# Antibody substitutions against a Halorubrum MarR regulator

The starting design is an antibody Fv whose heavy-chain loops sit against a largely acidic, helical face of the target, a MarR family transcriptional regulator from Halorubrum.

Target sequence: MDRINKTDFKILEALADGERNIAANIALEIDANRGYINNRFSYLLSRDLVQRVGPKERSGLYQITEKGEVAVEHKQKYINDTVDNFESFVEDRLSEQTDSG

Starting design: VH: DVQLQESGPSLVKPSQTLSLTCSVTGDSGRPRKFSWIRKFPGNRLEYMGYVFTSGDTFYNPSLKSRISITRDTSKNQYYLDLNSVTTEDTATYYCANRGLGYWGQGTLVTVSA VL: DIVLTQSPATLSVTPGNSVSLSCRASQSVESLLHWYQQKSHESPRLLIKYASNRESGIPSRFRGRGRGTRFRLSINSVETEDFGMYFCQQRRGGPYTFGGGTKLEIK

Predicted starting complex, target first:
């Protein structure tokens, strides 16, 4: 998660209401290049911030994960550089949320 | 239970600024897009724009020179300002979570001399 | 802006019968089309997302179909609580836009 960027947060924000969506729709919604957005989805998948959903592995539908929701919830801490390791911070918060539930 | 409630004046004079507040209760603090939508007489709906909890905004281009959507996360409140109103801005104004299907009850604002 | 045209403007039906409401987009919106219900003196209620996905708590008698520019909302065996306004909304591009609505009323 050490190279999450502003576009990644825009993708996560577009998905933060729990909506399922395809990369093409997100690119249109945030006014971004489709190819670039596809690359960012690959990154977000690799960090478990989004997940593929649907009956087929190639349905193209994405949904934000709980880890992704924690990341976008704490976006300002990343932008303001107020935590040493943002991924560790996110993982710690994710563990606390599952315990409180 | 998430609840949204719009508040503000029901009557605004032409050329003034229309200012509304969306108060949110029951929300667990999850990241959200808070949208403003208005319904004109005659049942036409218009999506006005949103603010995300981070402060990011989107405005309908038809309103971009006149609209401002802001928030105060400490109060869990979201604000709509629409400048230089005319009688054409008479409508029922709703706040909503975009994509979640949660709407406030709406508030009728009449713009009249 | 993407224009959504709903037809008919008014649809009169006897409870127990089935109806179908139409929404046509001025250009393809893929599956990015939602349906809302609004009863008198109430706020809009999201029924269907992405053309065909019913929201939680929405009765199975509501069914959405369509892709591209042509969409339909079907209501099988209309119940008395179903009367009111129905709106489609697109989220494909530009500002999100709504259709002009269809009023479902008792015959």
């Amino acid at each position: 998660m050490d190279r999450i960027n502003k576009t990644d947060f825009k993708i996560l924000e577009a998905l933060a209401d729990g909506e399922r969506n395809i990369a093409a729709n997100i690119a249109l919604e945030i006014d971004a290049n489709r190819g670039y957005i596809n690359n960012r989805f690959s990154y977000l998948l690799s960090r478990d911030l989004v997940q593929r959903v649907g009956p087929k592995e190639r349905s193209g539908l994405y949904q934000i994960t709980e880890k992704g929701e924690v990341a976008v919830e704490h976006k300002q801490k990343y932008i303001n550089d107020t935590v040493d390791n943002f991924e560790s911070f996110v993982e710690d918060r994710l563990s606390e949320q599952t315990d409180s539930g | 239970d998430v609840q949204l409630q719009e508040s503000g004046p029901s009557l605004v004079k032409p050329s003034q600024t229309l200012s509304l507040t969306c108060s949110v209760t029951g929300d667990s603090g999850r990241p959200r897009k808070f949208s403003w939508i208005r319904k004109f007489p005659g049942n036409r709906l218009e999506y006005m724009g949103y603010v995300f909890t981070s402060g990011d905004t989107f405005y309908n281009p038809s309103l971009k020179s006149r609209i401002s959507i802001t928030r105060d996360t400490s109060k869990n409140q979201y604000y709509l300002d629409l400048n230089s109103v005319t009688t054409e801005d008479t409508a029922t104004y709703y706040c909503a979570n975009r994509g979640l299907g949660y709407w406030g009850q709406g508030t009728l604002v009449t713009v009249s001399a | 802006d993407i224009v959504l045209t709903q037809s008919p403007a008014t649809l009169s039906v006897t409870p127990g019968n089935s109806v179908s409401l139409s929404c046509r987009a001025s250009q393809s919106v893929e599956s990015l089309l939602h349906w809302y219900q609004q009863k008198s003196h109430e706020s809009p209620r999201l029924l269907i997302k992405y053309a065909s996905n019913r929201e939680s708590g929405i009765p199975s008698r509501f069914r959405g179909r369509g892709r591209g520019t042509r969409f339909r909302l079907s209501i099988n065996s209309v119940e008395t609580e179903d009367f009111g306004m129905y709106f489609c909304q697109q989220r494909r591009g530009g500002p999100y836009t709504f259709g002009g609505g269809t009023k479902l009323e008792i015959k």

Binder residues are marked HC (heavy chain) or LC (light chain), and unmarked residues belong to the target. Numbering is sequential along each chain. All structures are predicted, and the binding outcomes are computed from them rather than measured.

HC R30, HC D56 and HC R98 form salt bridges with E69, K75 and E29, respectively, although HC D56 also lies near the like-charged E13. HC P31 rests on V72 and E73, and HC F52 on E13, A16 and V72. Each variant is compared with the template, the best design so far.

## HC R98->H / LC K49->Y / LC Y50->D

Problem: HC R98 pairs with E29, while LC K49 and LC Y50 graze E19 and N21, respectively. What do histidine, tyrosine and aspartate do in their places?

Solution: Predicted binding is much weaker, and no reliable pose emerges. Removing positive charge and adding negative probably suits this acidic face poorly, but no single substitution can be blamed.

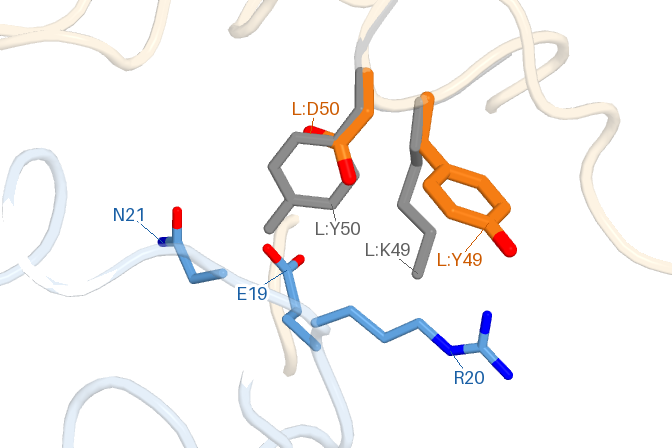
LC Y50->D and LC K49->Y, laid onto the template's pose near E19, R20 and N21, with old side chains gray, new ones orange and target residues blue. Dashes in these pictures mark polar contacts in a single prediction; the description keeps to bonds found in a majority of the models.

## HC K33->R

Problem: HC K33, in CDR-H1, only brushes E13 and D17. Does another positive side chain behave differently?

Solution: Arginine is predicted to be advantageous, and this variant becomes the template. HC R33 lies against D17 and forms a salt bridge with it, perhaps because its broad guanidinium group reaches the carboxylate more readily.

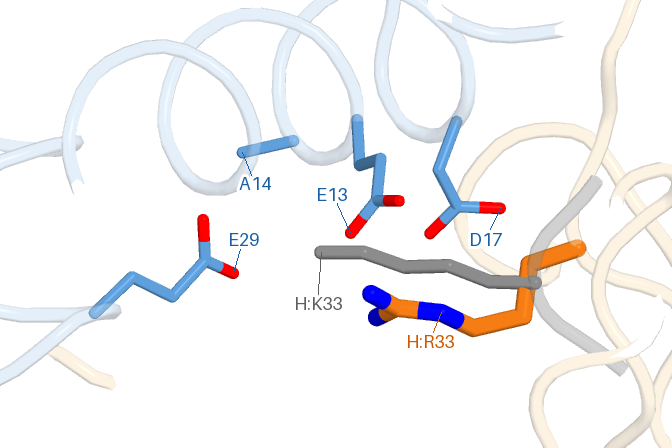
HC K33->R with E13, A14, D17 and E29.

## HC F52->H

Problem: HC F52, in CDR-H2, leans on E13 and V72. Can histidine fill that role?

Solution: The substitution is predicted to be severely damaging. The model finds no dependable pose, suggesting that a smaller, polar ring is a poor match for this partly hydrophobic patch.

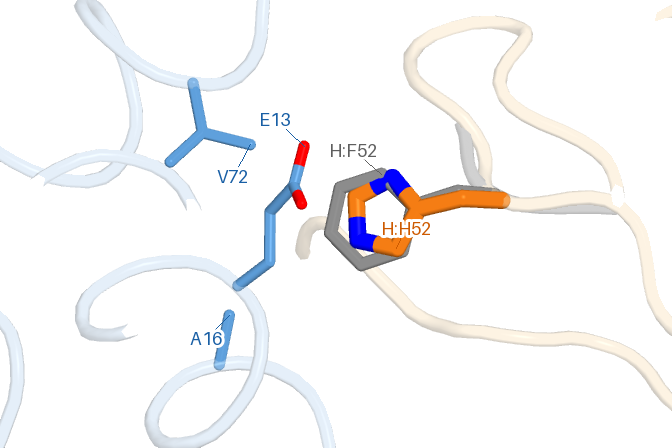
HC F52->H with E13, A16 and V72.

## HC R33->D

Problem: HC R33 is paired with D17. What follows from reversing its charge?

Solution: Predicted binding is far weaker. HC D33 scarcely meets E13, A16 and D17, likely repelled by the acids. The pose shifts, HC R32 loses its hydrogen bond to the A16 backbone, and HC F52 leaves V72.

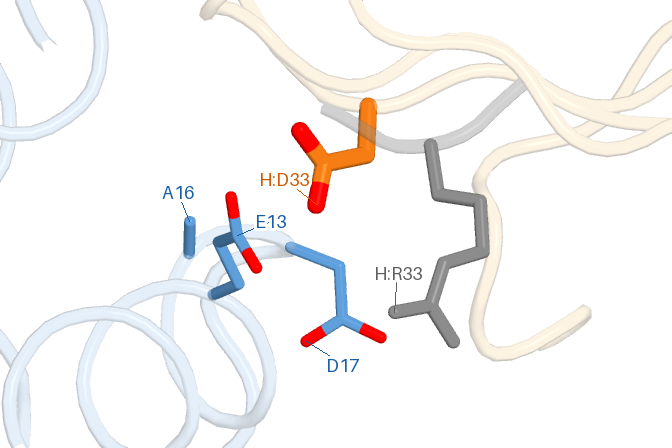
HC R33->D with E13, A16 and D17.

## HC R32->S / LC S31->R / LC Y96->W

Problem: HC R32 hydrogen-bonds to the A16 backbone, LC S31 skims N25 and L28, and LC Y96 has no consistent contact. How does replacing them together fare?

Solution: Predicted binding is stronger, and all three substitutions enter the template. HC S32 hydrogen-bonds to D17, while neither new LC residue holds a contact. The HC D56 hydrogen bond to Q76 and the LC R92 salt bridge with D31 disappear. Serine may fit well beside D17, but its contribution is not isolated.

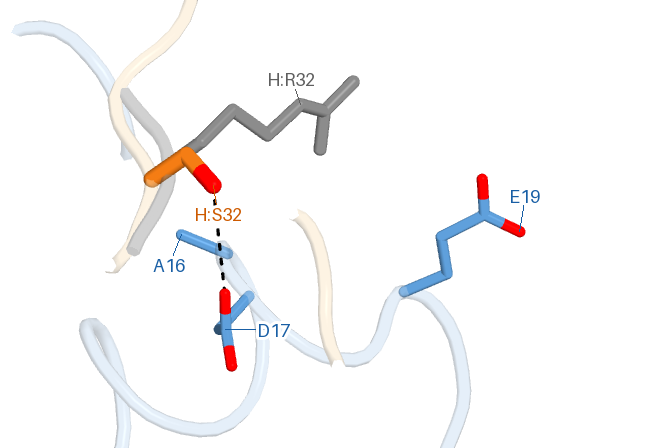
HC R32->S with A16, D17 and E19.

## HC R33->Y

Problem: HC R33 holds D17 through packing, a salt bridge and a backbone hydrogen bond. Can tyrosine stand in?

Solution: Tyrosine is predicted to be highly damaging, leaving no credible pose. A rigid, neutral ring presumably cannot replace a flexible cation beside this acid.

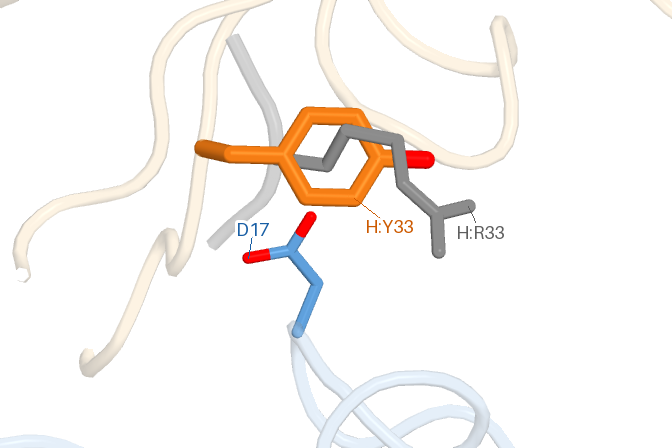
HC R33->Y with D17.

## HC P31->V / HC F52->Y / HC R98->W

Problem: HC P31 rests on E69 and V72, HC F52 on E13 and V72, and the HC R98 backbone bonds to D17. What happens when all are replaced?

Solution: The variant has much weaker predicted binding and cannot be placed with confidence. Loop shape, packing and charge may all be disturbed, so the cause remains open.

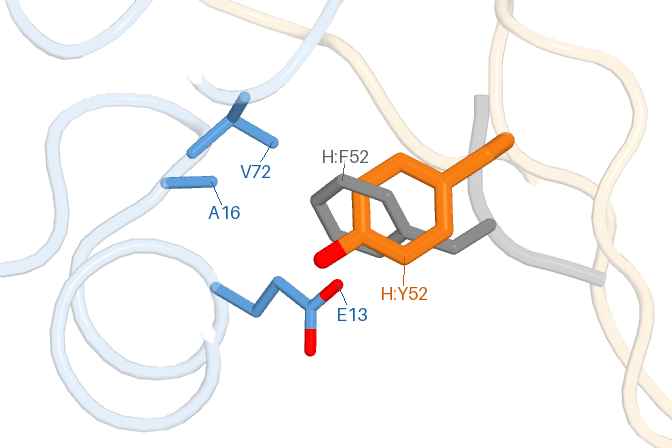
HC F52->Y with E13, A16 and V72.

## HC R33->K

Problem: HC R33 still packs against D17 and bonds to it through both backbone and charge. How does lysine compare in this template?

Solution: Lysine is predicted to be tolerated, with no clear change, so arginine stays. HC K33 keeps the packing and backbone bond without the salt bridge, and HC D56 regains Q76. Positive charge here may matter more than a particular ion pair.

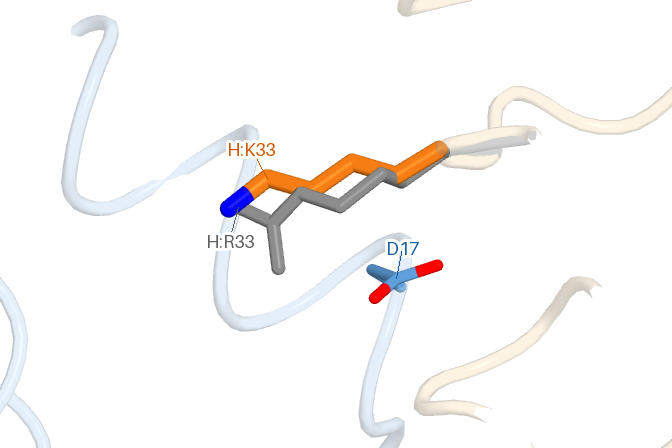
HC R33->K with D17.

## HC F52->Y

Problem: HC F52 sits against E13 and V72. What does adding just a hydroxyl do?

Solution: Predicted binding becomes far weaker. HC Y52 packs against E13 and hydrogen-bonds to its backbone, HC S54 gains E73, and HC D56 gains Q76, but V72 loses both this ring and HC P31. Accommodating a polar group seems to cost more than the new contacts return.

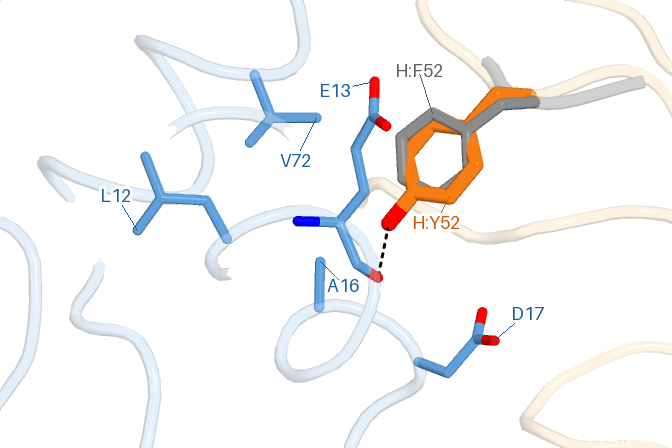
HC F52->Y with L12, E13, A16, D17 and V72.

## HC R30->L / HC N97->D / LC E30->L

Problem: HC R30 pairs with E69, HC N97 lightly touches D17, and LC E30 lies against L28. How do leucines and an aspartate fare here?

Solution: Together they are predicted to be very damaging, and the pose is uncertain. Losing the E69 salt bridge and placing an acid near D17 are both plausible causes.

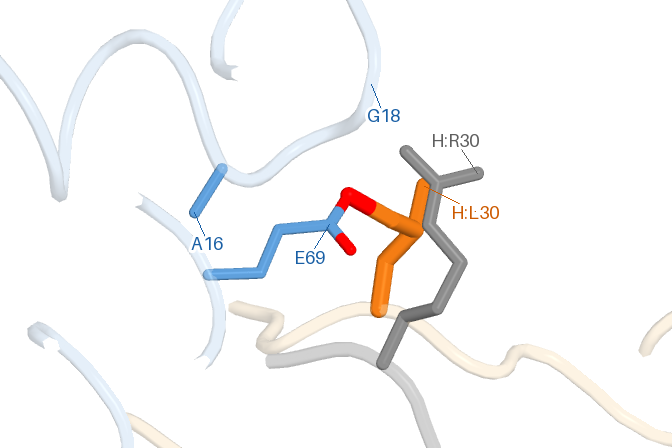
HC R30->L with A16, G18 and E69.

## HC P31->Q

Problem: HC P31 nestles against E69 and V72. Can glutamine take over?

Solution: Much weaker binding is predicted, with no trustworthy pose. Proline probably supplies both a compact nonpolar surface and a restraint on CDR-H1 that glutamine lacks.

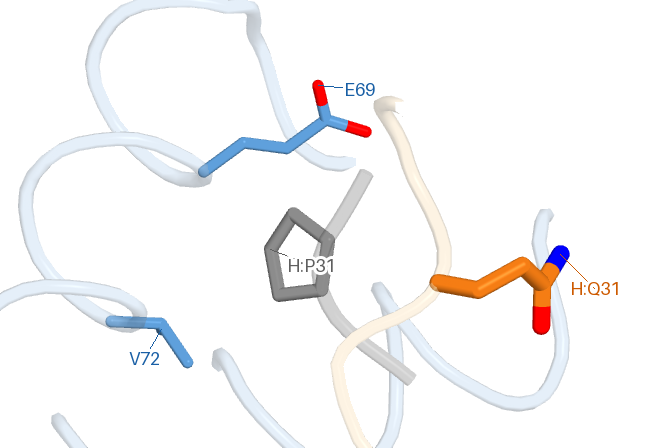
HC P31->Q, laid onto the template's pose beside E69 and V72.

## HC G99->E

Problem: HC G99, in CDR-H3, hydrogen-bonds to D17 through its backbone. What does an acidic side chain do here?

Solution: Glutamate is predicted to be strongly damaging. HC E99 hardly touches D17, and HC R33 loses its hold on that residue. New contacts from HC F52 to A16, HC R98 to D17 and LC R31 to N25 apparently cannot offset the charge repulsion.

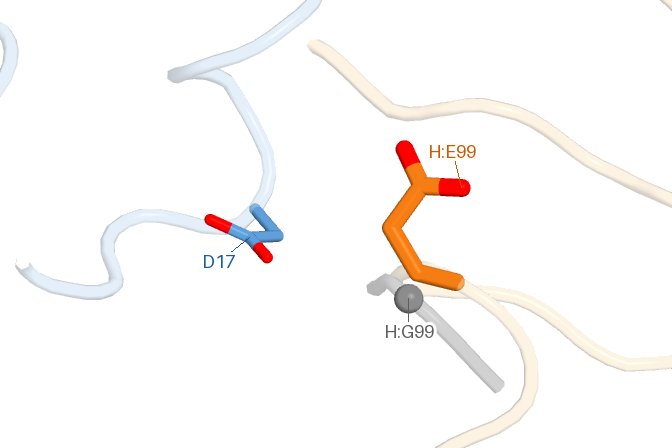
HC G99->E with D17.

## LC P95->R

Problem: LC P95, in CDR-L3, makes no lasting contact with the target. Does arginine there matter?

Solution: It is predicted to be advantageous and joins the template. LC R95 makes no lasting contact either, but HC R33 now packs against E13 and moves its salt bridge there from D17, while HC Y50 hydrogen-bonds to E13. The effect looks indirect, perhaps through loop shape or overall charge.

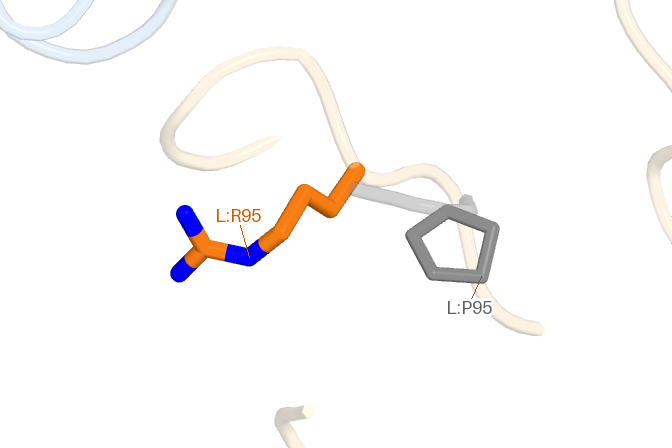
LC P95->R, with no target residue close enough to be drawn.

## HC R33->K

Problem: HC R33 now spans E13 and D17, with its salt bridge to E13. How does lysine do in this arrangement?

Solution: Predicted binding is essentially unchanged, and the template stays. HC K33 keeps the D17 packing and backbone bond, though both it and HC Y50 lose E13. Those particular E13 contacts thus appear dispensable when the positive charge remains.

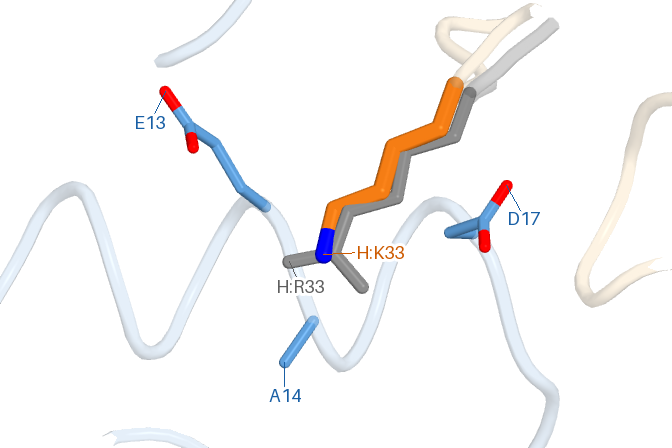
HC R33->K with E13, A14 and D17.

## HC R33->Y

Problem: With HC R33 touching both E13 and D17, what does tyrosine offer?

Solution: Predicted binding is again far weaker. HC Y33 packs against E13 and A16 and bonds to the E13 backbone, but leaves D17. HC Y50 loses E13, and HC T53 loses E73. Aromatic packing seems a poor exchange for a cation among these acids.

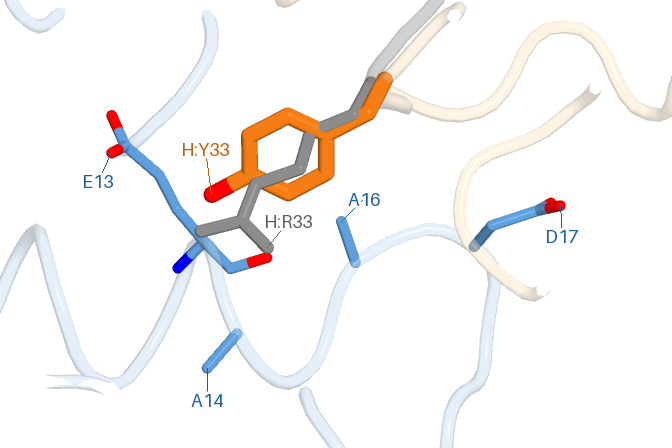
HC R33->Y with E13, A14, A16 and D17.

## HC G99->R

Problem: HC G99 meets D17 with its backbone alone. What happens with a long, positive side chain?

Solution: Arginine is predicted to be tolerated without clear gain, so glycine stays. HC R99 keeps a backbone bond to D17, packs against D17 and G18, bonds to the A14 backbone and pairs with E29. HC R33 also pairs with E29, and LC R92 meets L28. Lost hydrogen bonds from HC R98 to D17 and LC Y50 to E29 may cancel these gains. Since arginine fits, glutamate's problem is probably charge rather than size.

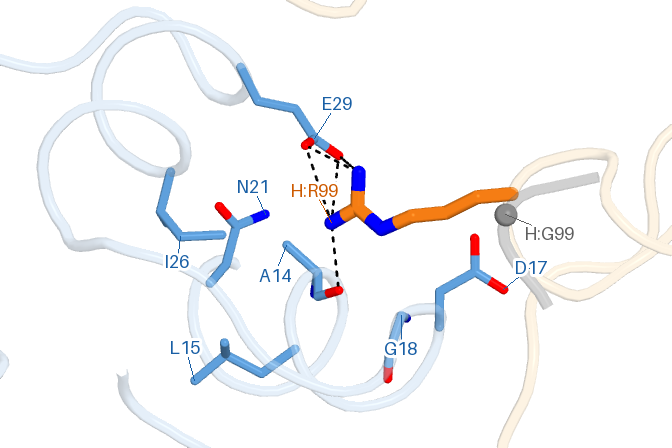
HC G99->R with A14, L15, D17, G18, N21, I26 and E29.

## HC F52->Y

Problem: HC F52 now covers E13, A16 and V72. How does the hydroxyl fare in this setting?

Solution: It is predicted to be heavily damaging here too. HC Y52 bonds to the E13 backbone and retains E13 and V72 packing, but loses A16. HC R33 swaps E13 for a D17 salt bridge, and HC Y50 loses its E13 hydrogen bond. Because V72 contact survives, the common difficulty is more likely the polar group itself.

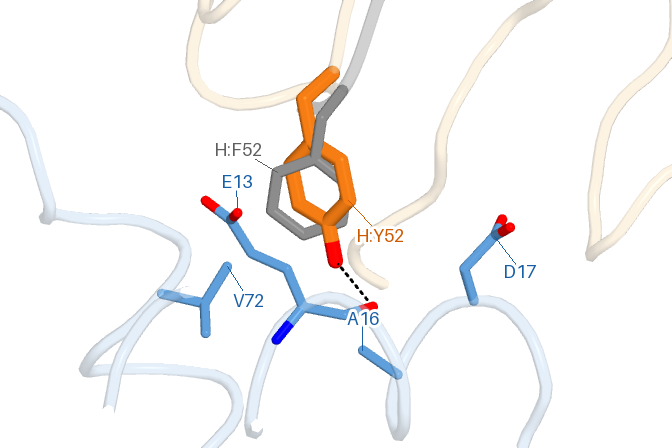
HC F52->Y with E13, A16, D17 and V72.

## The resulting design

The best design carries HC R32->S / HC K33->R / LC S31->R / LC P95->R / LC Y96->W. Its interface is modelled with confidence, and its predicted binding is far stronger than that of the starting design.

Final design: VH: DVQLQESGPSLVKPSQTLSLTCSVTGDSGRPSRFSWIRKFPGNRLEYMGYVFTSGDTFYNPSLKSRISITRDTSKNQYYLDLNSVTTEDTATYYCANRGLGYWGQGTLVTVSA VL: DIVLTQSPATLSVTPGNSVSLSCRASQSVERLLHWYQQKSHESPRLLIKYASNRESGIPSRFRGRGRGTRFRLSINSVETEDFGMYFCQQRRGGRWTFGGGTKLEIK

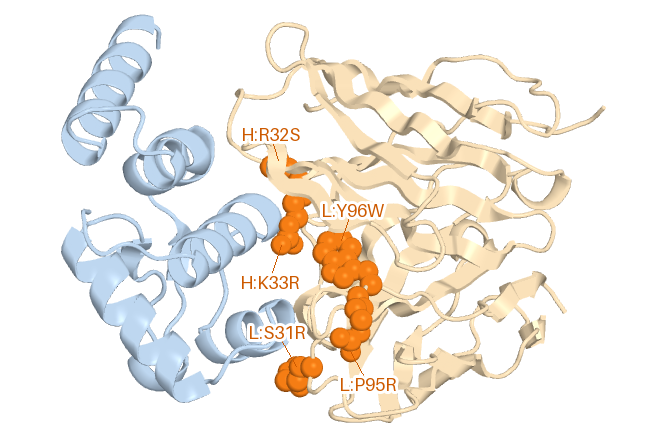
The whole final complex, with the target pale blue, the binder pale orange and side chains that differ from the start as orange spheres.

## What this target wants

The predictions favor a binder built around D17 and E13. HC S32 and the backbones of HC R33, HC R98 and HC G99 hydrogen-bond to D17. HC position 33 needs a positive side chain, with arginine ahead in the starting context and lysine comparable later. HC position 99 accepts glycine or arginine.

The predictions also favor nonpolar phenylalanine at HC position 52, over E13, A16 and V72, and proline at HC position 31, beside E69. Around this core, HC R30 pairs with E69 and HC D56 with K75, while LC L32, LC Y50, LC G93 and LC G94 together cover N21, N25, L28 and E29. None of these outer residues is tested alone. Arginine is favored at LC position 95 despite making no steady contact.

The choices to avoid, by these predictions, are acids near D17, tyrosine at HC position 33, polar rings at HC position 52 and glutamine in place of HC P31.